Scientist: The starting design is a nanobody, and its target is a LAGLIDADG homing endonuclease from Rotaria sp. Silwood2, possibly just one domain of it.

Target: MQQKLNSIQKFDRHSNPKIWLKHIIEKFDLLQLSSPERNELISEILTGDALIWYIEQQDDMPTFITFMKNFLQYFDIPSLKTDSSKKFNSRTILLKESEDTITNCLRNQLLIMNLEKLQKYSGK

Starting nanobody: QVQLVESGGGLVQPRGSLRLSCAASGFTVSEYHMSWYRQAPGKEREMVSTIIRNSPRTNYSDSVKGRFTISRDNAKNTVYLHMNSLKPEDTAVYYCNARRRGSSPWGQGTQVTVSS

Predicted complex (target, then binder):
């Protein structure tokens, strides 16, 4: 496990957070990690000020879902330039692919959580 | 009972050294992220250093990097902060914190004063 994580560039604000998060999701999917396992590994994929932020805010992020949402809210400063001057390019494609990957991951994690809630109630 | 007790604070000269200790009871220090924070008068409390649970991995704020070293002694269930090259701006109350989901106990703090 840890050797496979060593190939991941840890996040410390120097990379685009959406693009970085896409790569994390892809790696975790490849390793077939469960939602709890992903959440336990967050401290291993962060460094510097991002790691400090995570440790201090950890109680507000009890799941990988809440980590992804809070991570993007804190580190992803959206471009305010949304007008027609934006041109199609490889970075725009990569950002769109990253948003899609993140959205699909959020949907899958929410589905798993809802199924677990149904199992809890049905066990009455 | 979960408890953290800091010790080793005091008055020290600039460029001096000091070792803070954080003795834990009621839990195992290696199973938590163990951190030192500090709070200077009129400032918000800030994280100084962390040693990662179940890992030798450490992290430092930019203001102390290269001068401070965090370490963990599992046999004594104790975390240390070795402070070297101390500056007047390091004057603060230093707090030990353990963090695990749903549990974040704090110590009472130990005063470090660096004066010329």
């Amino acid at each position: 496990m840890q050797q496979k994580l060593n190939s991941i560039q840890k996040f410390d604000r120097h990379s685009n957070p959406k693009i970085w998060l896409k790569h994390i999701i892809e790696k975790f999917d490849l390793l077939q990690l469960s939602s709890p396992e992903r959440n336990e590994l967050i401290s291993e994929i962060l460094t510097g000020d991002a790691l400090i932020w995570y440790i201090e805010q950890q109680d507000d992020m009890p799941t990988f879902i809440t980590f992804m949402k809070n991570f993007l809210q804190y580190f992803d400063i959206p471009s305010l330039k949304t007008d027609s001057s934006k041109k199609f390019n490889s970075r725009t494609i990569l950002l769109k692919e990253s948003e899609d990957t993140i959205t699909n991951c959020l949907r899958n994690q929410l589905l798993i959580m809802n199924l677990e809630k149904l199992q809890k109630y049905s066990g009455k | 009972q979960v408890q953290l007790v800091e010790s080793g604070g005091g008055l020290v000269q600039p460029r001096g050294s000091l070792r803070l200790s954080c003795a834990a009871s009621g839990f195992t220090v290696s199973e938590y992220h163990m951190s030192w924070y500090r709070q200077a008068p009129g400032k918000e409390r800030e994280m100084v250093s962390t040693i990662i649970r179940n890992s030798p991995r450490t992290n430092y704020s930019d203001s102390v990097k290269g001068r401070f070293t965090i370490s963990r002694d599992n046999a004594k269930n104790t975390v240390y902060l070795h402070m070297n090259s101390l500056k007047p701006e390091d004057t603060a109350v230093y707090y030990c914190n353990a963090r695990r989901r749903g549990s974040s106990p704090w110590g009472q703090g130990t005063q470090v004063t660096v004066s010329s």

Numbering runs sequentially along each chain, with no antibody scheme. How does the nanobody sit?

Colleague: It has no reliable placement on the target. All structures and binding effects here come from computation, not measurement.

Scientist: The first candidate is S35R/N59D, in the binder's CDR1 and CDR2 loops. What happens?

Colleague: Neither original residue has a definable contact, and the candidate ranks worse. It still lacks a settled pose, so contacts cannot say why.

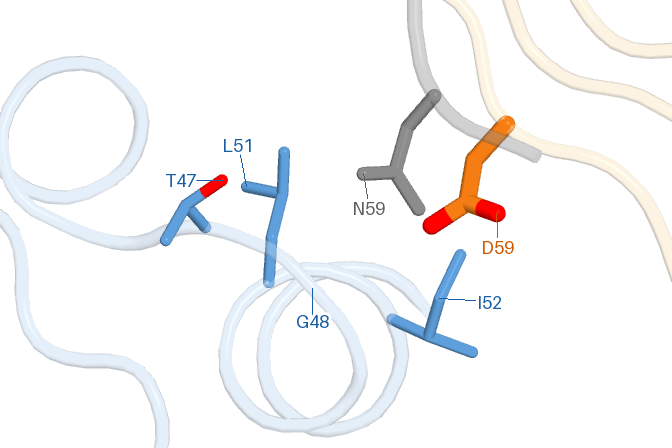
Binder edit N59D, with the old side chain gray, the new one orange, and target Thr47, Gly48, Leu51 and Ile52 blue. Throughout, dashed lines are the polar contacts of just the one model drawn; the text counts only contacts that most of the models share.

Scientist: Back on the starting design, what about T50V/R53K in CDR2?

Colleague: Again the old residues have no assignable partners. The modelled interaction gets stronger, and this becomes the parent sequence, the one that further edits build on. A pose emerges, with binder Val50 against target Ile55 and binder Lys53 grazing target Glu40. Swapping a hydroxyl for a methyl plausibly suits the nonpolar isoleucine, though either edit could be responsible.

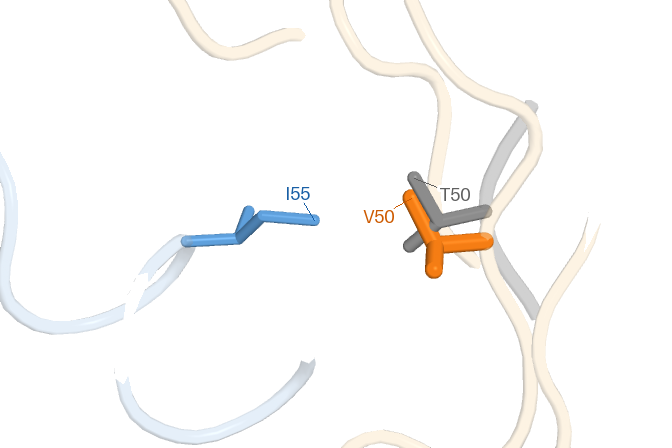
Binder edit T50V beside target Ile55.

Scientist: How does V50I/N59P compare?

Colleague: Binder Val50 rests on target Ile55, while binder Asn59 lies against target Gly48 and Leu51, hydrogen-bonding to the glycine's backbone. This one ranks worse. Binder Ile50 keeps the same partner and binder Arg101 gains contact with target Gln58, but the proline retains only target Leu51. Proline cannot donate a hydrogen bond, which may explain the cost.

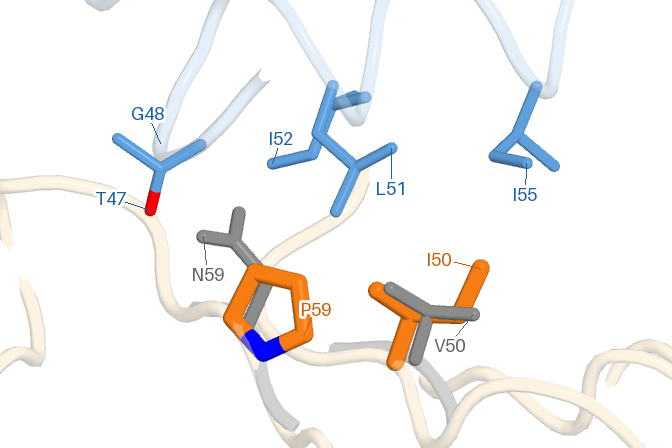
Binder edits N59P and V50I with target Gly48, Leu51 and Ile55.

Scientist: And R57L/G102D?

Colleague: Binder Arg57 forms a salt bridge with target Glu44, hydrogen-bonds to the backbone of target Ser43 and Leu46, and leans on target Lys10 despite their like charges. In CDR3, the backbone of binder Gly102 hydrogen-bonds to target Asp59. The modelled interaction gets far weaker, with no dependable pose. Leucine cannot make arginine's polar bonds, and the new aspartate might repel the target's.

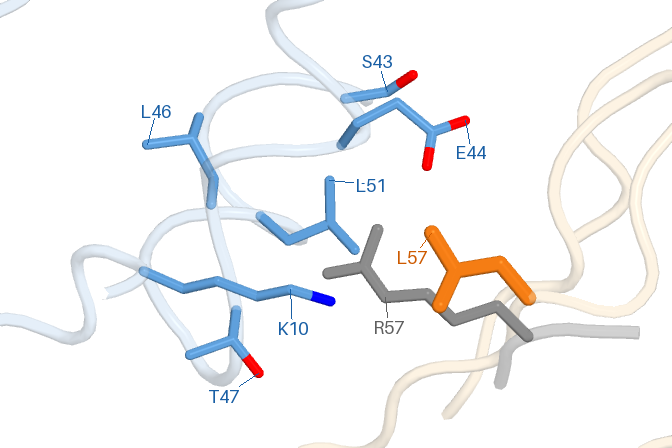
Binder edit R57L with target Lys10, Ser43, Glu44 and Leu46.

Scientist: What does R57F/R99L/R101T do?

Colleague: It replaces that same Arg57 and two CDR3 arginines. Binder Arg99 hydrogen-bonds to the backbone of target Ile55 and touches that residue, Glu56 and Gln58. Binder Arg101 hydrogen-bonds to target Tyr54 and the backbone of Gln58 and Met61. The candidate ranks far worse and cannot be placed reliably. Removing so many donors and positive charges from an acidic site is the likely cause.

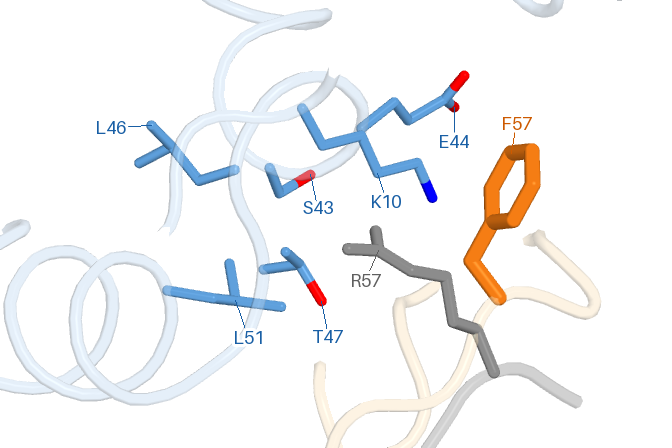
Binder edit R57F near target Lys10, Ser43, Glu44 and Leu46.

Scientist: Next is I52L/N54G/R99K. Where do those sit?

Colleague: Binder Ile52 touches target Leu51, binder Asn54 has no steady partner, and binder Arg99 lies along target Ile55, Glu56 and Gln58. The result ranks better and becomes the parent sequence. The new leucine still meets target Leu51, the glycine stays free, and the lysine keeps target Ile55 and Glu56 but loses the backbone bond. These contacts do not explain the gain.

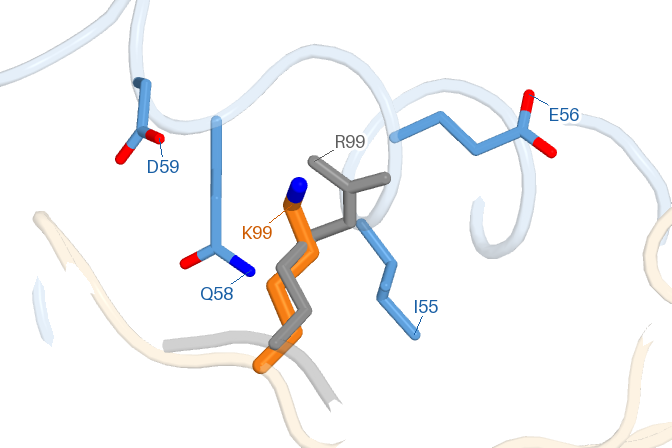
Binder edit R99K with target Ile55, Glu56, Gln58 and Asp59.

Scientist: What comes of L52E/R101K/G102S?

Colleague: Binder Leu52 sits on target Leu51. Binder Arg101 bonds to target Tyr54, Gln58 and Met61 and touches Pro62, while binder Gly102 bonds to target Asp59. A far weaker modelled interaction follows, and the pose becomes uncertain. A charge against a target leucine is probably unfavorable, and lysine may not reproduce arginine's spread of hydrogen bonds.

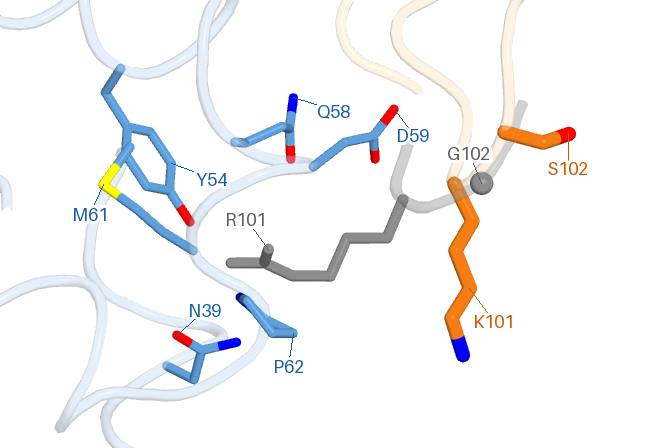
Binder edits R101K and G102S, laid onto the parent's pose, with target Tyr54, Gln58, Asp59 and Met61.

Scientist: How about P56G/G102Y?

Colleague: Binder Pro56 has no lasting contact, and binder Gly102 has its backbone bond to target Asp59. The modelled interaction gets stronger, so both edits carry forward. Neither new residue holds a steady contact, but others shift. Binder Met47 reaches target Glu56, and binder Ser55 hydrogen-bonds to target Glu44. Binder Tyr37, Val50 and Arg101 lose their links to target Glu56, Ile55 and Tyr54, respectively. Changed loop flexibility may let the nanobody settle differently.

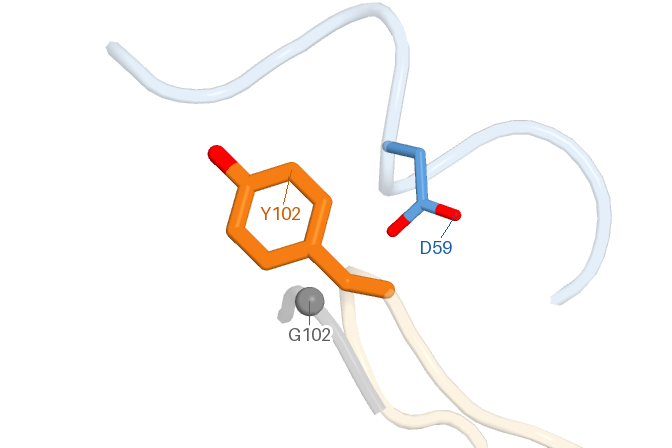
Binder edit G102Y beside target Asp59.

Scientist: From that parent sequence, what does K99S/R101K give?

Colleague: Binder Lys99 now touches target Ile55 and forms a salt bridge with target Asp59, while binder Arg101 only brushes target Asp59 and Pro62. The ranking is essentially unchanged. The serine just reaches target Gln58 and the new lysine grazes target Asp59, suggesting that the salt bridge is dispensable. The parent sequence stays.

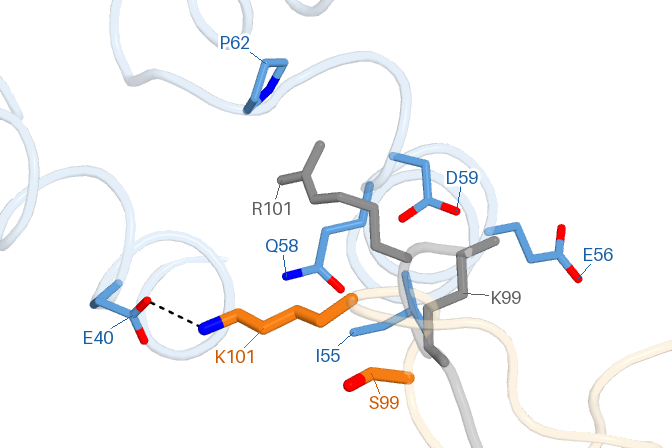
Binder edits K99S and R101K with target Ile55, Gln58, Asp59 and Pro62.

Scientist: And H33Q/N59H?

Colleague: Binder His33, in CDR1, rests on target Ile55. Binder Asn59 hydrogen-bonds to target Thr47 and the Gly48 backbone, and touches Leu51. This candidate ranks far worse, with no trustworthy pose. Histidine may fit poorly where asparagine bonds to the target loop, though losing the ring at binder position 33 could matter too.

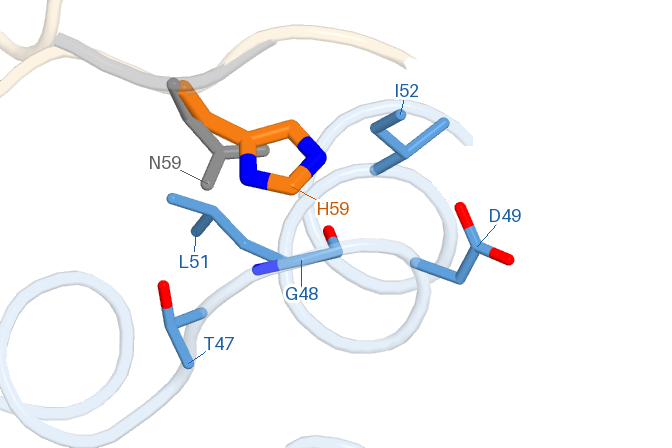
Binder edit N59H, laid onto the parent's pose, with target Thr47, Gly48 and Leu51.

Scientist: What is the effect of S35R/S55T?

Colleague: Binder Ser35 skims target Ile55, and binder Ser55 hydrogen-bonds to target Glu44. The modelled interaction gets much weaker. The arginine makes no more contact than before, the threonine only grazes target Glu44, and binder Lys53 loses a salt bridge with target Glu40. Both candidates containing S35R rank lower, hinting that its bulk is unwelcome, but neither isolates it.

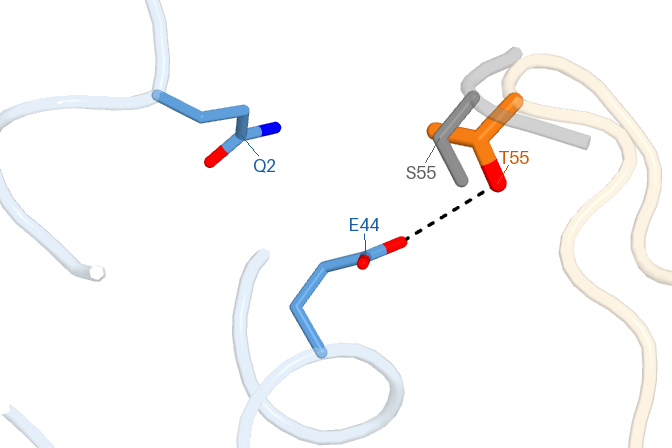
Binder edit S55T with target Gln2 and Glu44.

Scientist: Suppose the edits are L52E/R57L?

Colleague: Binder Leu52 lies against target Ser43 and Leu51, and binder Arg57 bonds to target Ser43, Glu44 and Leu46. The pair ranks far worse and leaves the placement unresolved. It probably mismatches both spots, putting charge on a largely nonpolar patch and a hydrocarbon beside polar partners.

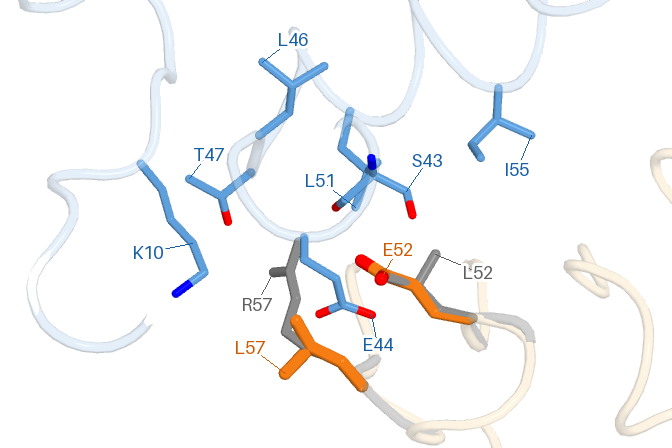
Binder edits L52E and R57L, laid onto the parent's pose, with target Ser43, Glu44, Leu46 and Leu51.

Scientist: Where does S55M/N59D/K99H land?

Colleague: Binder Ser55 bonds to target Glu44, binder Asn59 to target Thr47 and Gly48, and binder Lys99 pairs with target Asp59. It ranks about level, so the parent sequence is kept. The methionine has no steady partner, and the histidine retains only target Ile55. The binder's new aspartate preserves hydrogen bonds to both loop residues, and binder Val50 gains target Leu51. An asparagine-sized polar group may be what that loop needs.

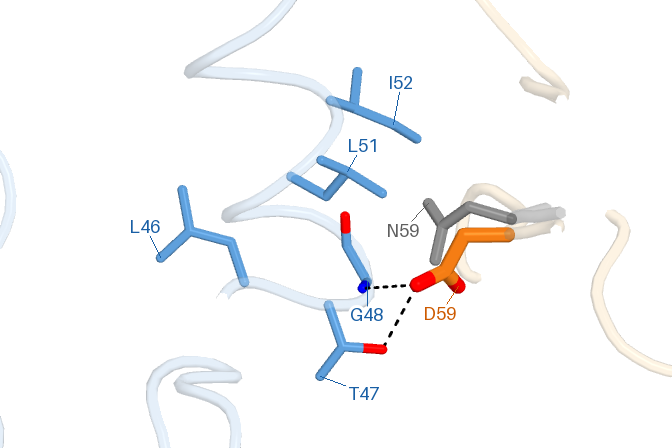
Binder edit N59D with target Thr47, Gly48 and Leu51.

Scientist: What about two tyrosines, N59Y/K99Y?

Colleague: They replace the same loop-bonding asparagine and salt-bridging lysine. Here the modelled interaction is far weaker. Binder Tyr59 lies on target Gly48, Leu51 and Ile52 without hydrogen bonds, and binder Tyr99 touches target Ile55. Binder Tyr37 regains target Glu56, but binder Met47 and Leu52 come away from target Ile55 and Leu51, respectively. Since position 99 tolerates other replacements, bulk and lost bonds at binder position 59 seem the likelier cause.

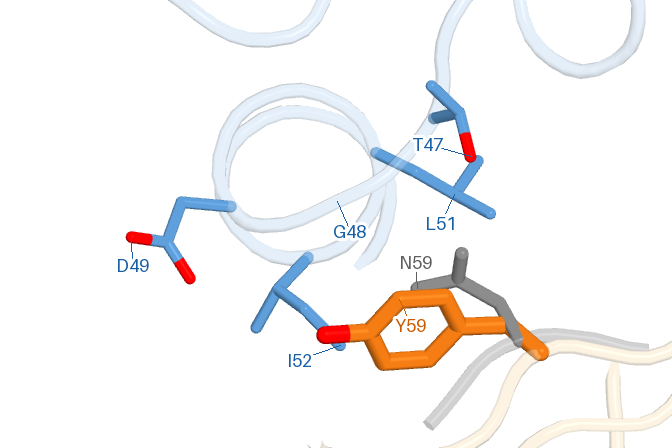
Binder edit N59Y with target Thr47, Gly48, Leu51 and Ile52.

Scientist: How does S35G/L52K/R100K fare?

Colleague: Binder Ser35 and Arg100 lightly touch target Ile55 and Asp59, respectively, while binder Leu52 covers target Ser43 and Leu51. It ranks far worse, and no clear pose remains. Either charge at binder position 52 now accompanies a large drop, suggesting a nonpolar preference, although other edits are always present.

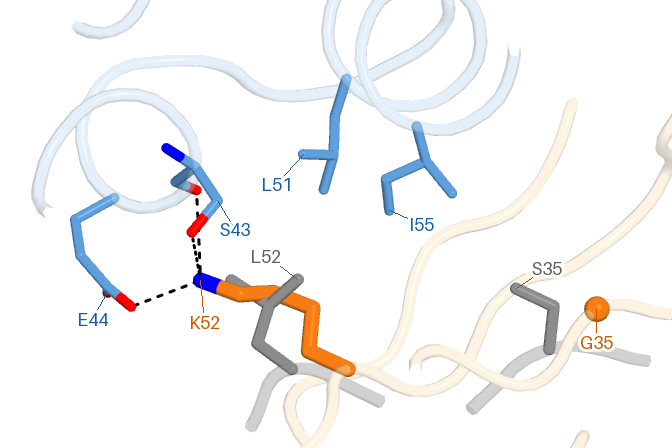
Binder edits L52K and S35G with target Ser43, Glu44, Leu51 and Ile55.

Scientist: And R57Y/K99Q?

Colleague: Binder Arg57 has its backbone bonds and its bridge to target Glu44, and binder Lys99 bridges to target Asp59. The modelled interaction gets weaker. Binder Tyr57 contacts target Lys10, Thr47 and Leu51, hydrogen-bonding to the threonine, while binder Gln99 keeps target Ile55. Both salt bridges disappear, and tyrosine's contacts apparently compensate only in part.

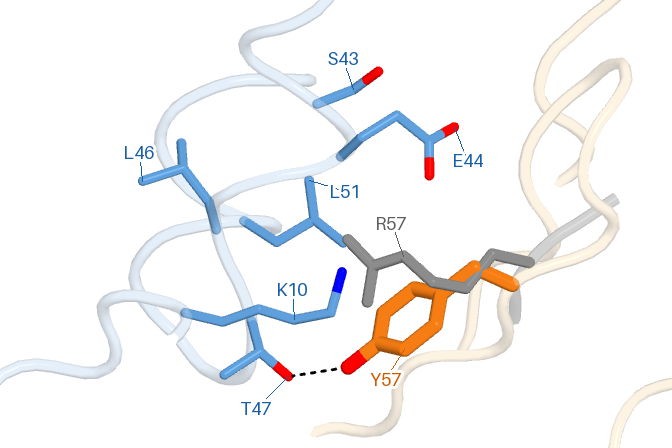
Binder edit R57Y with target Lys10, Glu44, Thr47 and Leu51.

Scientist: What happens with L52Y/R101K?

Colleague: Binder Leu52 meets target Ser43 and Leu51, and binder Arg101 has only glancing contact with target Asp59 and Pro62. The candidate ranks far worse, without a settled pose. Because R101K also appears in a candidate that ranks level, suspicion falls on the tyrosine, perhaps too large for this spot.

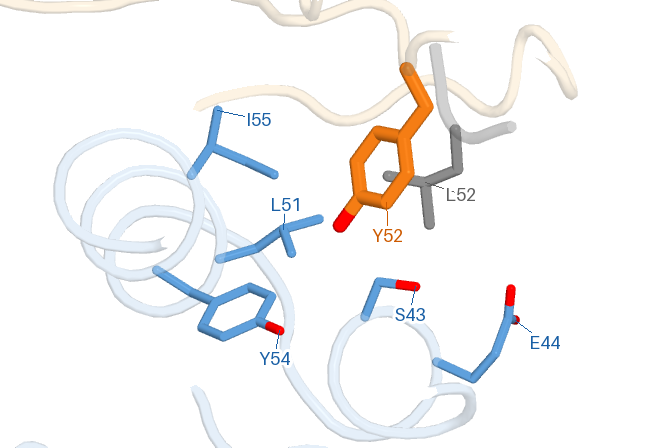
Binder edit L52Y with target Ser43, Leu51, Tyr54 and Ile55.

Scientist: What do the predictions make of S35G/K53A/R57Y?

Colleague: Binder Ser35 brushes target Ile55, while binder Lys53 and Arg57 pair with target Glu40 and Glu44. The modelled interaction becomes far weaker, and its geometry is uncertain. Removing the partners of both glutamates could explain a steeper drop than with R57Y/K99Q, though the glycine may contribute.

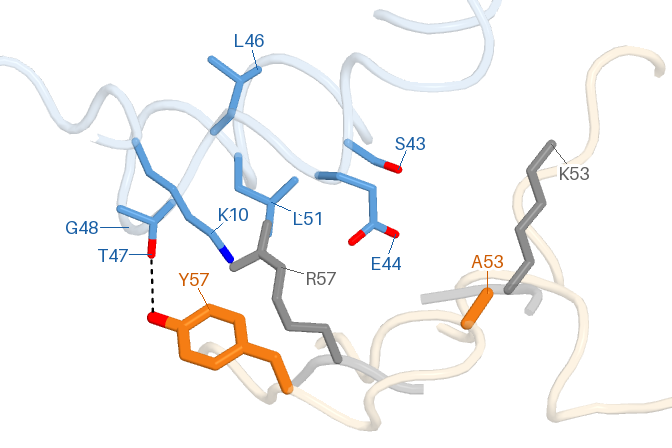
Binder edits R57Y and K53A with target Lys10, Ser43, Glu44 and Thr47.

Scientist: And V29F/E31D, in CDR1?

Colleague: Neither binder Val29 nor Glu31 touches the target consistently. The candidate ranks better, and both edits are kept. The new residues also lack steady contacts, but binder Tyr37 now touches and hydrogen-bonds to target Glu56, which binder Met47 leaves, and binder Val50 returns to target Ile55. The effect seems indirect, perhaps through the shape of CDR1.

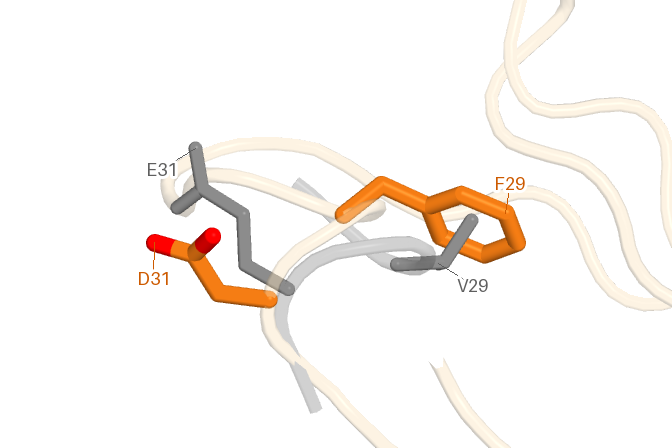
Binder edits V29F and E31D, with no target residue near enough to draw.

Scientist: Which design ranks best overall?

Colleague: That one, carrying V29F/E31D/T50V/I52L/R53K/N54G/P56G/R99K/G102Y. It ranks far better than the start, and its predicted interface is moderately confident.

Final nanobody: QVQLVESGGGLVQPRGSLRLSCAASGFTFSDYHMSWYRQAPGKEREMVSVILKGSGRTNYSDSVKGRFTISRDNAKNTVYLHMNSLKPEDTAVYYCNAKRRYSSPWGQGTQVTVSS

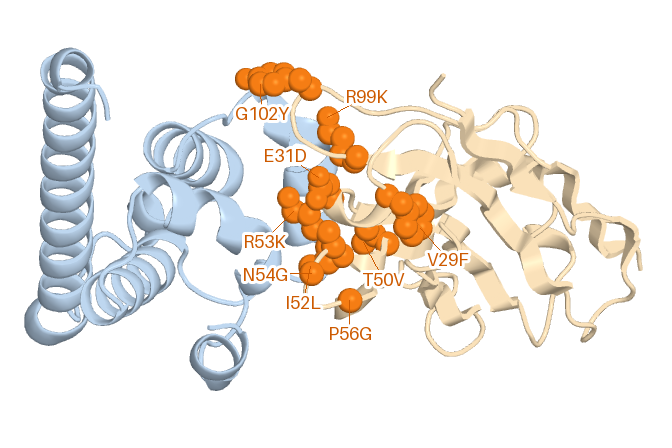
The whole final complex, with the target pale blue, the binder pale orange, and side chains that differ from the start as orange spheres.

Scientist: So what does this target want from a binder?

Colleague: The predictions favor polar bonds from CDR2 around a compact nonpolar patch. Binder Arg57 engages target Glu44 and the nearby backbone, supported by binder Ser55 on the same glutamate and binder Lys53 on target Glu40. Binder position 59 suits a small hydrogen-bonding side chain, asparagine or possibly aspartate, facing target Thr47 and Gly48.

The nonpolar part uses modestly sized side chains: binder Met47 on target Ile52 and Ile55, binder Val50 on target Ile55, and binder Leu52 on target Ser43. The binder's framework Tyr37 bonds to target Glu56. Binder Lys99 and the backbone of Tyr102 engage target Asp59, though position 99 appears tolerant.

The predictions disfavor replacing binder Arg57, putting charge or an aromatic ring at binder position 52, putting proline or an aromatic ring at binder position 59, and changing binder Ser35. Each of these preferences is inferred from edits made in combination.